The target was a CENP-V/GFA domain-containing protein from Oomycota.

Target sequence: MDKTVVSHSGACHCKRVKFEFDAEGDLVAFDCNCSICAMKRNIHTIVPKTAFRLLEGEDVLTTYTFNTHIAKHKFCSVCGVATRFIARINPEAVGITIACIAPGTLNNVVVQTYDGRNLLSTVS

Starting nanobody, numbered sequentially along the chain: QVQLQESGGGLVQPGGSLRLSCAASGTTYKLLNMGWYRQAPGKERELVASIFGRSFAVYAESVEGRFTISRDNVKNTLYLQMNSLKPEDTAMYYCRDFYTGSWGQGTQVTVSS

Co-folded model of the target and the binder:
């Protein structure tokens, strides 16, 4: 049933990076304690890549990679805000930074803690 | 560590139905972003259905309208309902947790007359 799926919008702080994505109005997010997520305060929701659309700001997006260089973290080079990442484990999914989502379409966000420090080391 | 176990495969005639299950254990988080893959002999493993969040499902074109992915959070179990099965659906079917990357062992589905 897709009637609960809506188009959410979001942006970095300076609004140069703008995007849309399709998801439920009730989002589930992950609060991961791995080093990159903890430092970025990267509380994020996961959506299929085909549900995500970058509208503006590709020219100011910087991609950060590390370790295996497969996961790709995108941030605005002007304001520094990280808007999304492409996970190493599933390149068909996009992690969207919750704090970047415009509130008008959000009904509820449930945050689930995730022990990425230990699970990521085990998986890699 | 997440441990995943598929079941429900078997032999079925064209047009038949099967329901695959993927039971999860060894995790403290709920399985929210998962998928079913299949691998036919001589082919690469392919994603056929995925579920994100509560109910946002995405399907491969070849199975859309015939397969339904769902999840029972109480039982911590992912399902794939496969209807109108075709010989082309013959494959080993695997579930995968998208956040950890863990795979199950697979369950064989064989569709033949």
């Amino acid at each position: 049933m897709d009637k609960t799926v809506v188009s959410h919008s979001g942006a970095c702080h300076c609004k140069r990076v703008k995007f849309e994505f399709d998801a439920e109005g009730d989002l589930v997010a992950f609060d991961c304690n791995c080093s990159i997520c903890a430092m970025k305060r990267n509380i994020h929701t996961i959506v299929p890549k085909t549900a995500f659309r970058l509208l503006e700001g590709e020219d100011v997006l910087t991609t950060y990679t590390f370790n295996t260089h497969i996961a790709k973290h995108k941030f605005c080079s002007v304001c520094g805000v990280a808007t999304r990442f492409i996970a190493r484990i599933n390149p068909e999914a996009v992690g969207i930074t919750i704090a970047c989502i415009a509130p008008g379409t959000l009904n509820n966000v449930v945050v689930q803690t995730y022990d990425g420090r230990n699970l990521l080391s085990t998986v890699s | 560590q997440v441990q995943l176990q598929e079941s429900g495969g078997g032999l079925v005639q064209p047009g038949g139905s099967l329901r695959l299950s993927c039971a999860a254990s060894g995790t403290t988080y709920k399985l929210l972003n998962m998928g079913w893959y299949r691998q036919a002999p001589g082919k690469e493993r392919e994603l056929v259905a995925s579920i994100f969040g509560r109910s946002f499902a995405v399907y491969a074109e070849s199975v859309e309208g015939r397969f339904t992915i769902s999840r029972d959070n109480v039982k911590n179990t992912l399902y794939l309902q496969m209807n109108s099965l075709k010989p082309e659906d013959t494959a080993m079917y695997y579930c995968r947790d998208f956040y950890t990357g863990s795979w199950g062992q697979g369950t064989q589905v064989t569709v033949s007359s």

All structures and binding outcomes here were predicted by computer, not measured.

In round 1, predicted binding after Phe56Tyr was on par with that of the working design, the starting nanobody, which was retained. In the binder's CDR2, Phe56 lay against target Val5, Asp22, Ala23, Pro48 and Ala51. Tyrosine kept this patch except for Ala23, and its hydroxyl found no hydrogen-bond partner, suggesting that the shared ring did the work.

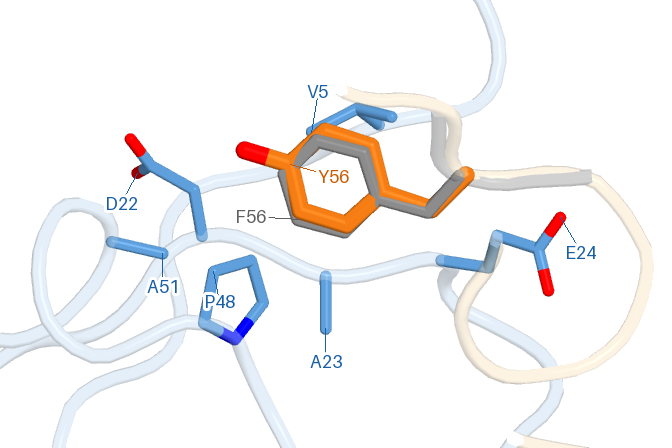
Phe56Tyr near target Val5, Asp22 and Pro48, with the old side chain gray, the new one orange and target residues blue. Dashes in these pictures mark polar contacts in a single prediction; the text follows the consensus of the predictions, so the two can differ.

Round 2 tested Leu32Glu + Arg96Lys, probably as good a binder as the working design, and neither mutation was kept. In CDR1, glutamate still touched target Val28, as leucine had. In CDR3, lysine preserved arginine's hydrogen bond to the backbone of target Ile89. Binder Tyr29 lost contact with target Gln112 at no evident cost.

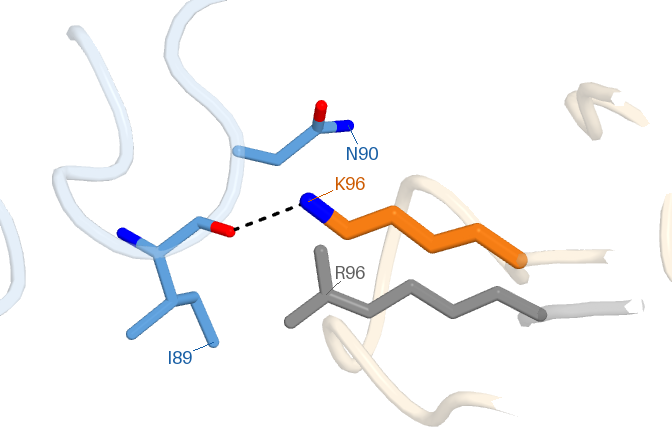
Arg96Lys beside target Ile89 and Asn90.

For round 3, calculations indicated that Tyr29Gly + Phe56Trp disfavored complex formation, and the pair was dropped. Tyr29 in CDR1 had rested against target Phe30, Gln112 and Tyr114, but the variant could not be placed reliably. Glycine removed a ring and may have loosened the loop, while tryptophan may have crowded the patch around target Pro48. Either could have been responsible.

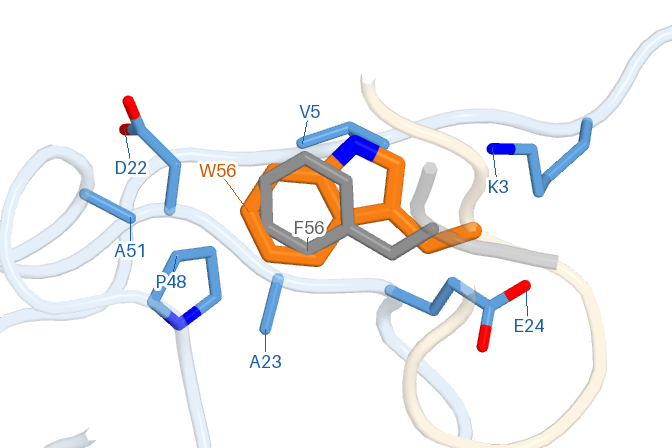
Phe56Trp with target Val5, Asp22, Glu24 and Pro48.

The round 4 variant, Phe52Lys + Tyr99Arg, was predicted to be a far worse binder than the working design and was discarded. Phe52 in CDR2 had covered target Ile46, Val47, Pro48 and Ala93. Tyr99 in CDR3 had contacted target Phe30, Ile46 and Tyr114 and hydrogen-bonded to His44. No dependable binding geometry emerged, plausibly because flexible, charged side chains replaced rings on largely nonpolar surfaces.

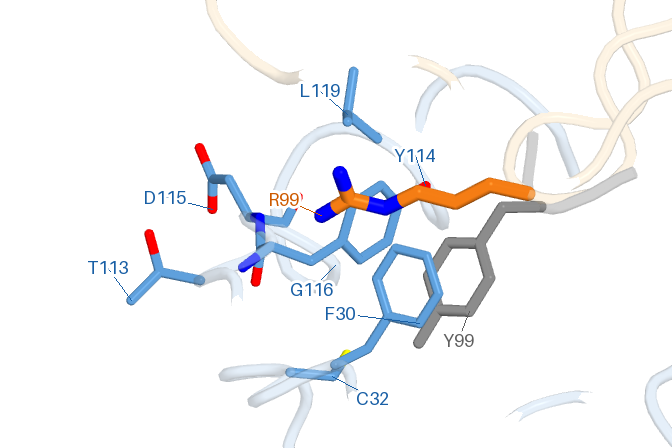
Tyr99Arg laid onto the earlier design's pose, near target Phe30, Cys32 and Tyr114.

In round 5, modelled binding after Tyr29Ser + Phe52Ile was far worse than that of the working design, which stayed unchanged. The variant's position on the target was uncertain. Serine could hardly replace the ring against target Tyr114, and isoleucine, although hydrophobic, lacked phenylalanine's broad face for the stretch from target Ile46 to Pro48. The two effects could not be separated.

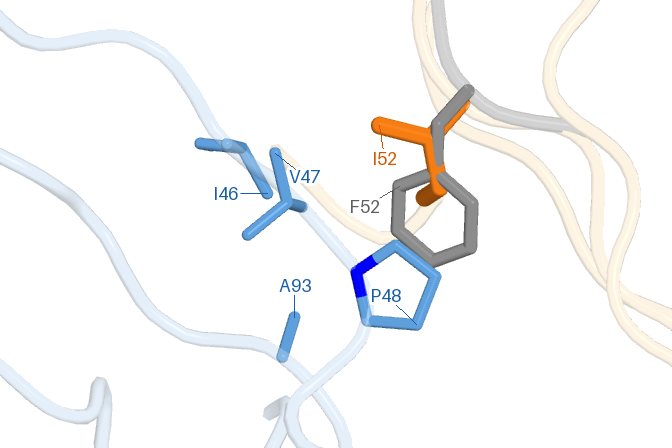
Phe52Ile with target Ile46, Val47, Pro48 and Ala93.

Round 6 gave Arg96Ile + Phe98Trp, likely an equal of the working design, and it was not carried forward. Isoleucine lost the hydrogen bond to target Ile89. Nearby in CDR3, tryptophan kept phenylalanine's contact with target Asn90, added a backbone hydrogen bond to it and reached Glu92. Binder Tyr29 again left target Gln112. Gains and losses may have cancelled, or this region may have mattered little.

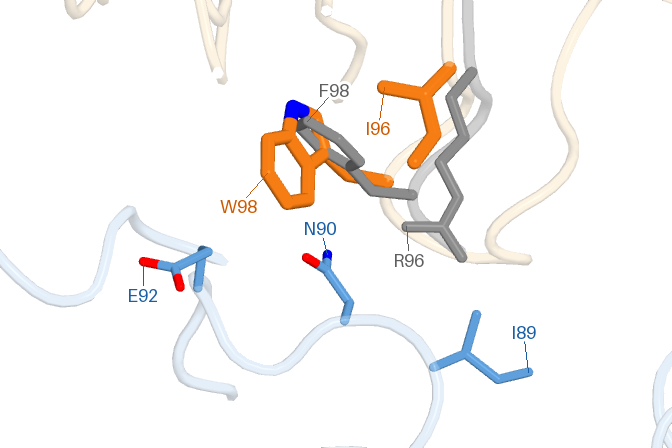
Arg96Ile + Phe98Trp near target Ile89, Asn90 and Glu92.

For round 7, the calculations suggested that Leu32Phe + Phe52Ile hindered association, so both were set aside. Leu32 had touched target Val28, but no trustworthy complex showed what phenylalanine did there. Every variant lacking binder Phe52 had now fared poorly, which pointed to a need for its ring, although it had never been mutated alone.

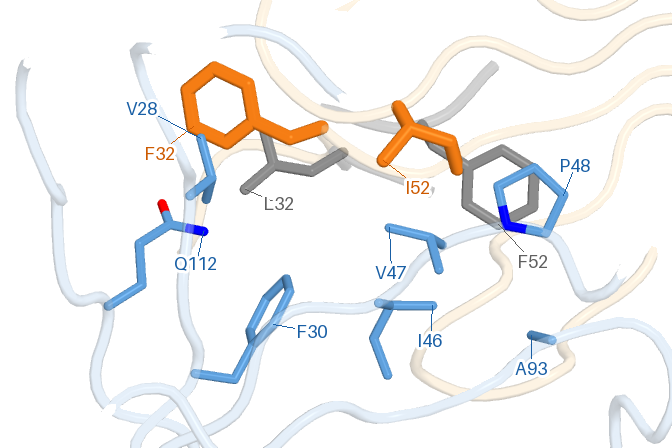
Leu32Phe + Phe52Ile with target Val28, Phe30, Ile46 and Pro48.

In round 8, Tyr99Trp made a far worse predicted binder than the working design and was rejected. The model could not settle on a placement. As a single mutation, it showed that aromatic character was not enough here. Tryptophan was probably too wide for the space among target Phe30, Ile46 and Tyr114, or unable to reproduce tyrosine's hydrogen bond to His44.

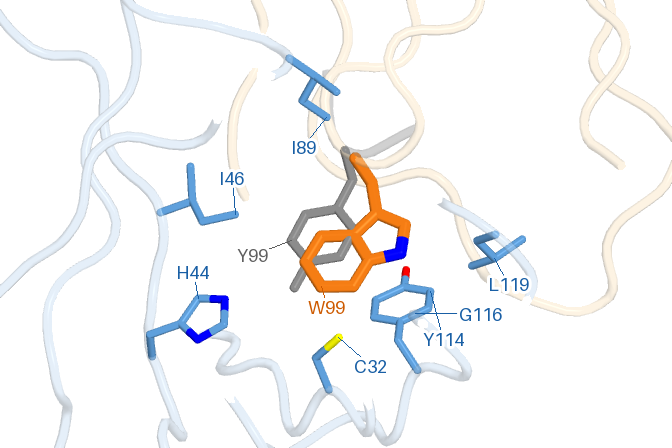
Tyr99Trp near target His44, Ile46 and Tyr114.

In round 9, computed binding after Asn33Val was far better than that of the working design, and the variant took its place. In CDR1, asparagine had touched target Ile46 without hydrogen-bonding to the target. Valine contacted both Ile46 and Phe30. A similarly sized nonpolar side chain probably suited this greasy spot because it spared the cost of burying an unpaired amide.

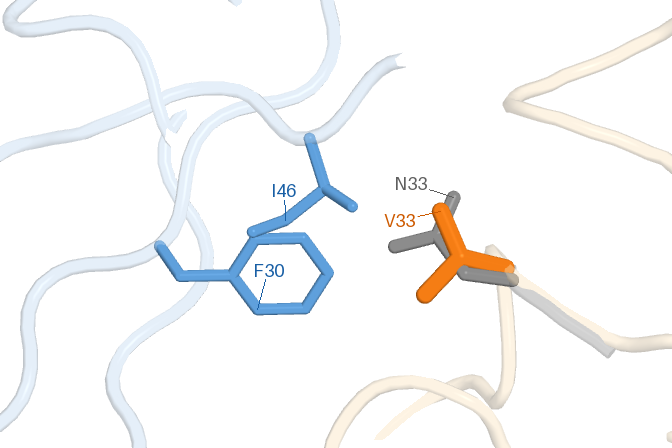
Asn33Val beside target Phe30 and Ile46.

Round 10 tested Leu32Asp + Gly53Met, probably a much weaker binder than the working design, and it went no further. Gly53 in CDR2 had only grazed target Glu24 and Val28, and the variant had no reliable placement. Methionine may have been too long for that gap, or aspartate may have held its charge too close to Val28. Charge alone seemed an incomplete explanation, since glutamate had been tolerated at binder position 32.

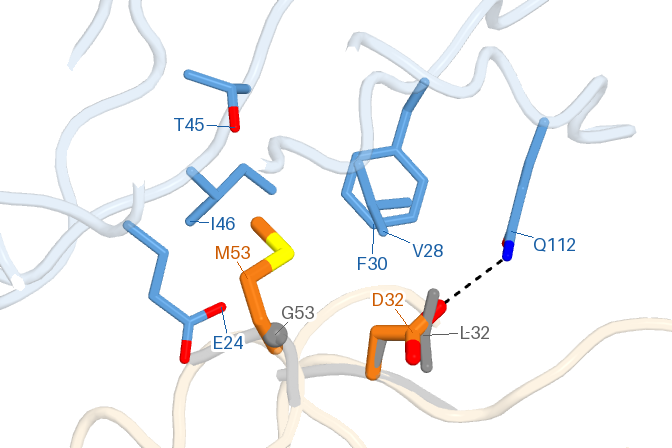
Leu32Asp + Gly53Met near target Glu24, Val28 and Phe30.

For round 11, calculations indicated that Tyr29Pro + Leu32Ile was neutral toward complex formation, leaving the working design in place. Proline gave up tyrosine's contacts with target Gln112 and Tyr114, and binder Lys30 lost its backbone hydrogen bond to Gln112. Isoleucine kept target Val28 and added Phe30, perhaps compensating. Tyr29 thus appeared dispensable, at least in this combination.

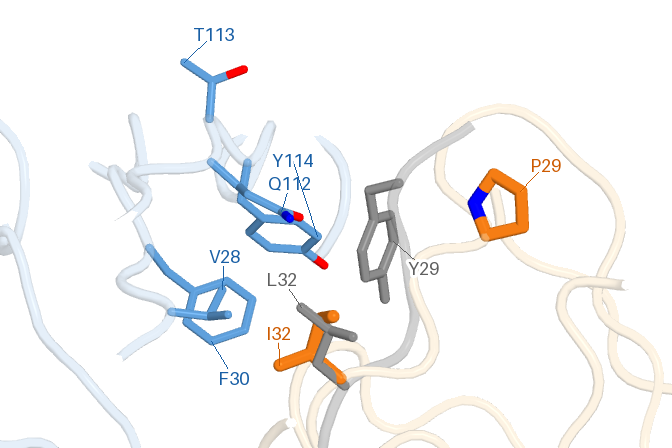
Tyr29Pro + Leu32Ile with target Val28, Phe30, Gln112 and Tyr114.

The round 12 variant, Gly53Asn + Phe56Tyr, was predicted to be a better binder than the working design and replaced it. Where glycine had made only glancing contact, asparagine nestled against target Glu24 and Leu27 and hydrogen-bonded to Glu24 and to the backbone of Asp26 and Val28. Tyr56 kept target Val5, Asp22 and Pro48, lost Ala23 and Ala51, and made a backbone hydrogen bond to Glu24, while binder Arg54 lost its own. Because Phe56Tyr alone had been neutral in the starting design, the likelier source of the gain was Asn53, whose short amide suited the exposed target backbone.

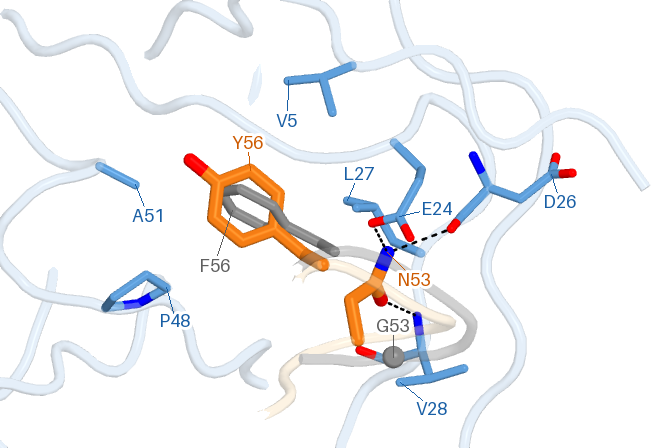
Gly53Asn + Phe56Tyr with target Glu24, Asp26, Val28 and Pro48.

In round 13, expected binding after Val33Trp + Val58Met was far worse than that of the working design, and both valines stayed. Val33 had sat against target Phe30 and Ile46, and Val58 in CDR2 against Pro48. The enlarged variant could not be positioned with confidence. Tryptophan may have overfilled a site that suited valine, though methionine could also have contributed.

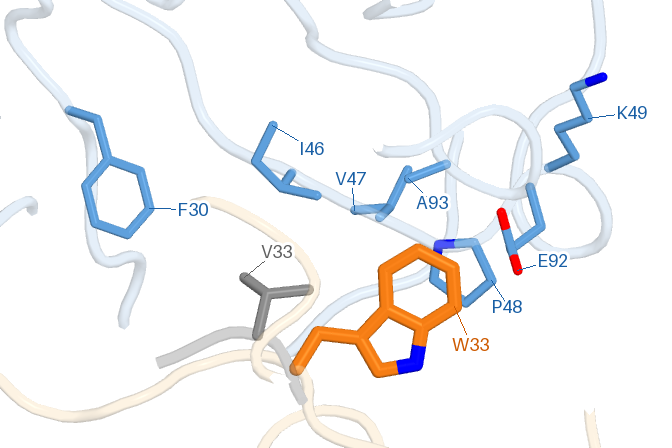
Val33Trp near target Phe30, Ile46 and Pro48.

Round 14 gave Arg54Thr + Asp97Ser, probably a weaker binder than the working design, so it was abandoned. Arg54 in CDR2 had stretched along target Met1, Glu24 and Asp26, whereas threonine made only a hydrogen bond to Glu24. Neither residue at CDR3 position 97 touched the target consistently. Lost coverage at position 54 was a plausible cause, but an effect of serine on loop shape could not be excluded.

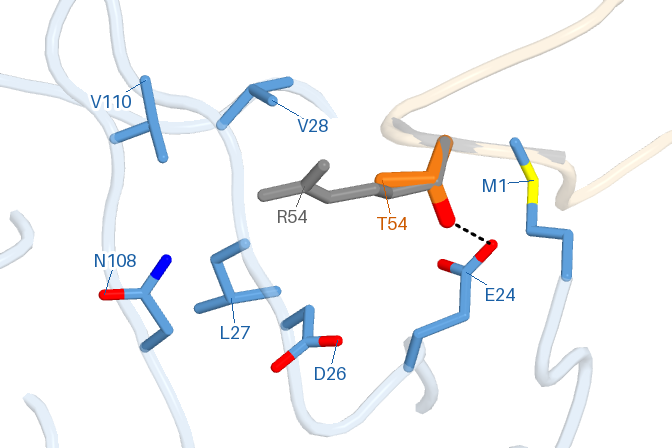
Arg54Thr with target Met1, Glu24 and Asp26.

For round 15, the calculations suggested that Leu32Tyr + Arg54Tyr favored association, and this became the working design. Tyr32 touched target Val28 but not Phe30, which leucine had by then also reached. Tyr54 kept arginine's contacts with target Met1 and Asp26, extended to Leu27 and Val28, and made a backbone hydrogen bond to Glu24. Broad coverage at position 54 seemed more useful than positive charge, although neither mutation was tested alone.

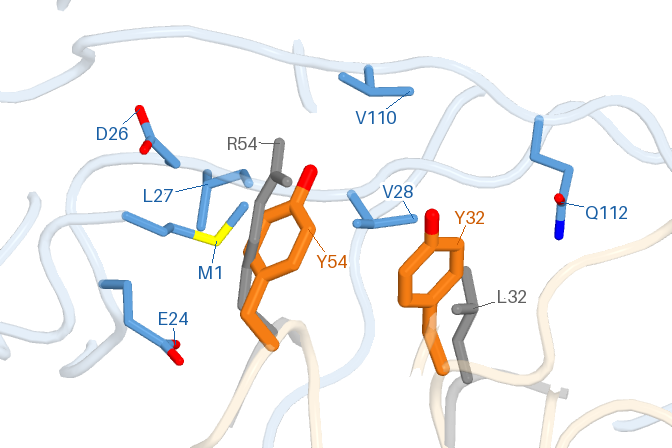
Leu32Tyr + Arg54Tyr with target Met1, Asp26, Leu27 and Val28.

In round 16, Tyr32Pro + Ser55Ile made a far worse predicted binder than the working design and was not adopted. Proline contacted target Val28 and gained Phe30. In CDR2, isoleucine kept serine's contact with target Lys3 and its backbone hydrogen bond to Glu24, but lost the side-chain bond to Glu24. Binder Tyr54 gained contact with that glutamate, while Tyr29 lost target Gln112 and Asp115, and Val33 lost target Phe30. Proline may have distorted CDR1, and isoleucine may have deprived the carboxylate of a useful partner.

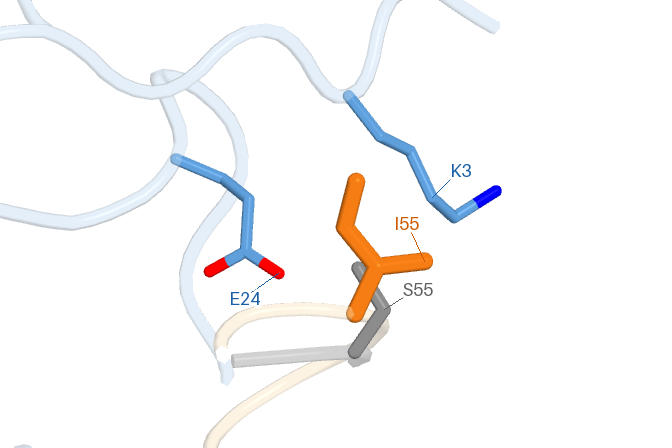
Ser55Ile beside target Lys3 and Glu24.

The best design overall came from round 15 and carried Leu32Tyr + Asn33Val + Gly53Asn + Arg54Tyr + Phe56Tyr. It was predicted to bind far better than the starting nanobody, with a confidently modelled interface.

Final sequence: QVQLQESGGGLVQPGGSLRLSCAASGTTYKLYVMGWYRQAPGKERELVASIFNYSYAVYAESVEGRFTISRDNVKNTLYLQMNSLKPEDTAMYYCRDFYTGSWGQGTQVTVSS

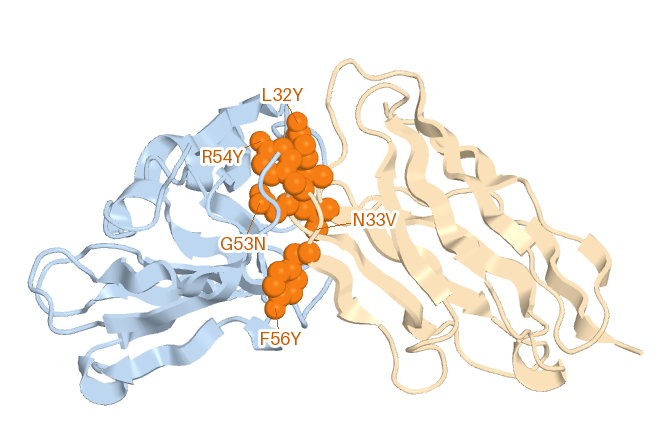
The whole final complex, with the target pale blue, the binder pale orange and side chains that differ from the start as orange spheres.

The predictions favored a closely fitted hydrophobic center: a small nonpolar valine at binder position 33 against target Phe30 and Ile46, Tyr99 beside it bonding to target His44, and probably Phe52 over target Ile46 to Pro48. Along target Glu24 to Val28, they favored designs with short hydrogen-bonding side chains at binder positions 53 and 55 and a broad tyrosine at 54. Either phenylalanine or tyrosine served at 56, while 29, 32, 96 and 98 accepted some substitutions.

The predictions argued most directly against tryptophan at binder position 99 and for replacing the polar asparagine at 33. Paired mutations also cautioned against removing the ring at 52, putting charge at 52 or 99, adding much bulk at 33 or 53, shortening 54, and combining proline at 32 with a nonpolar residue at 55.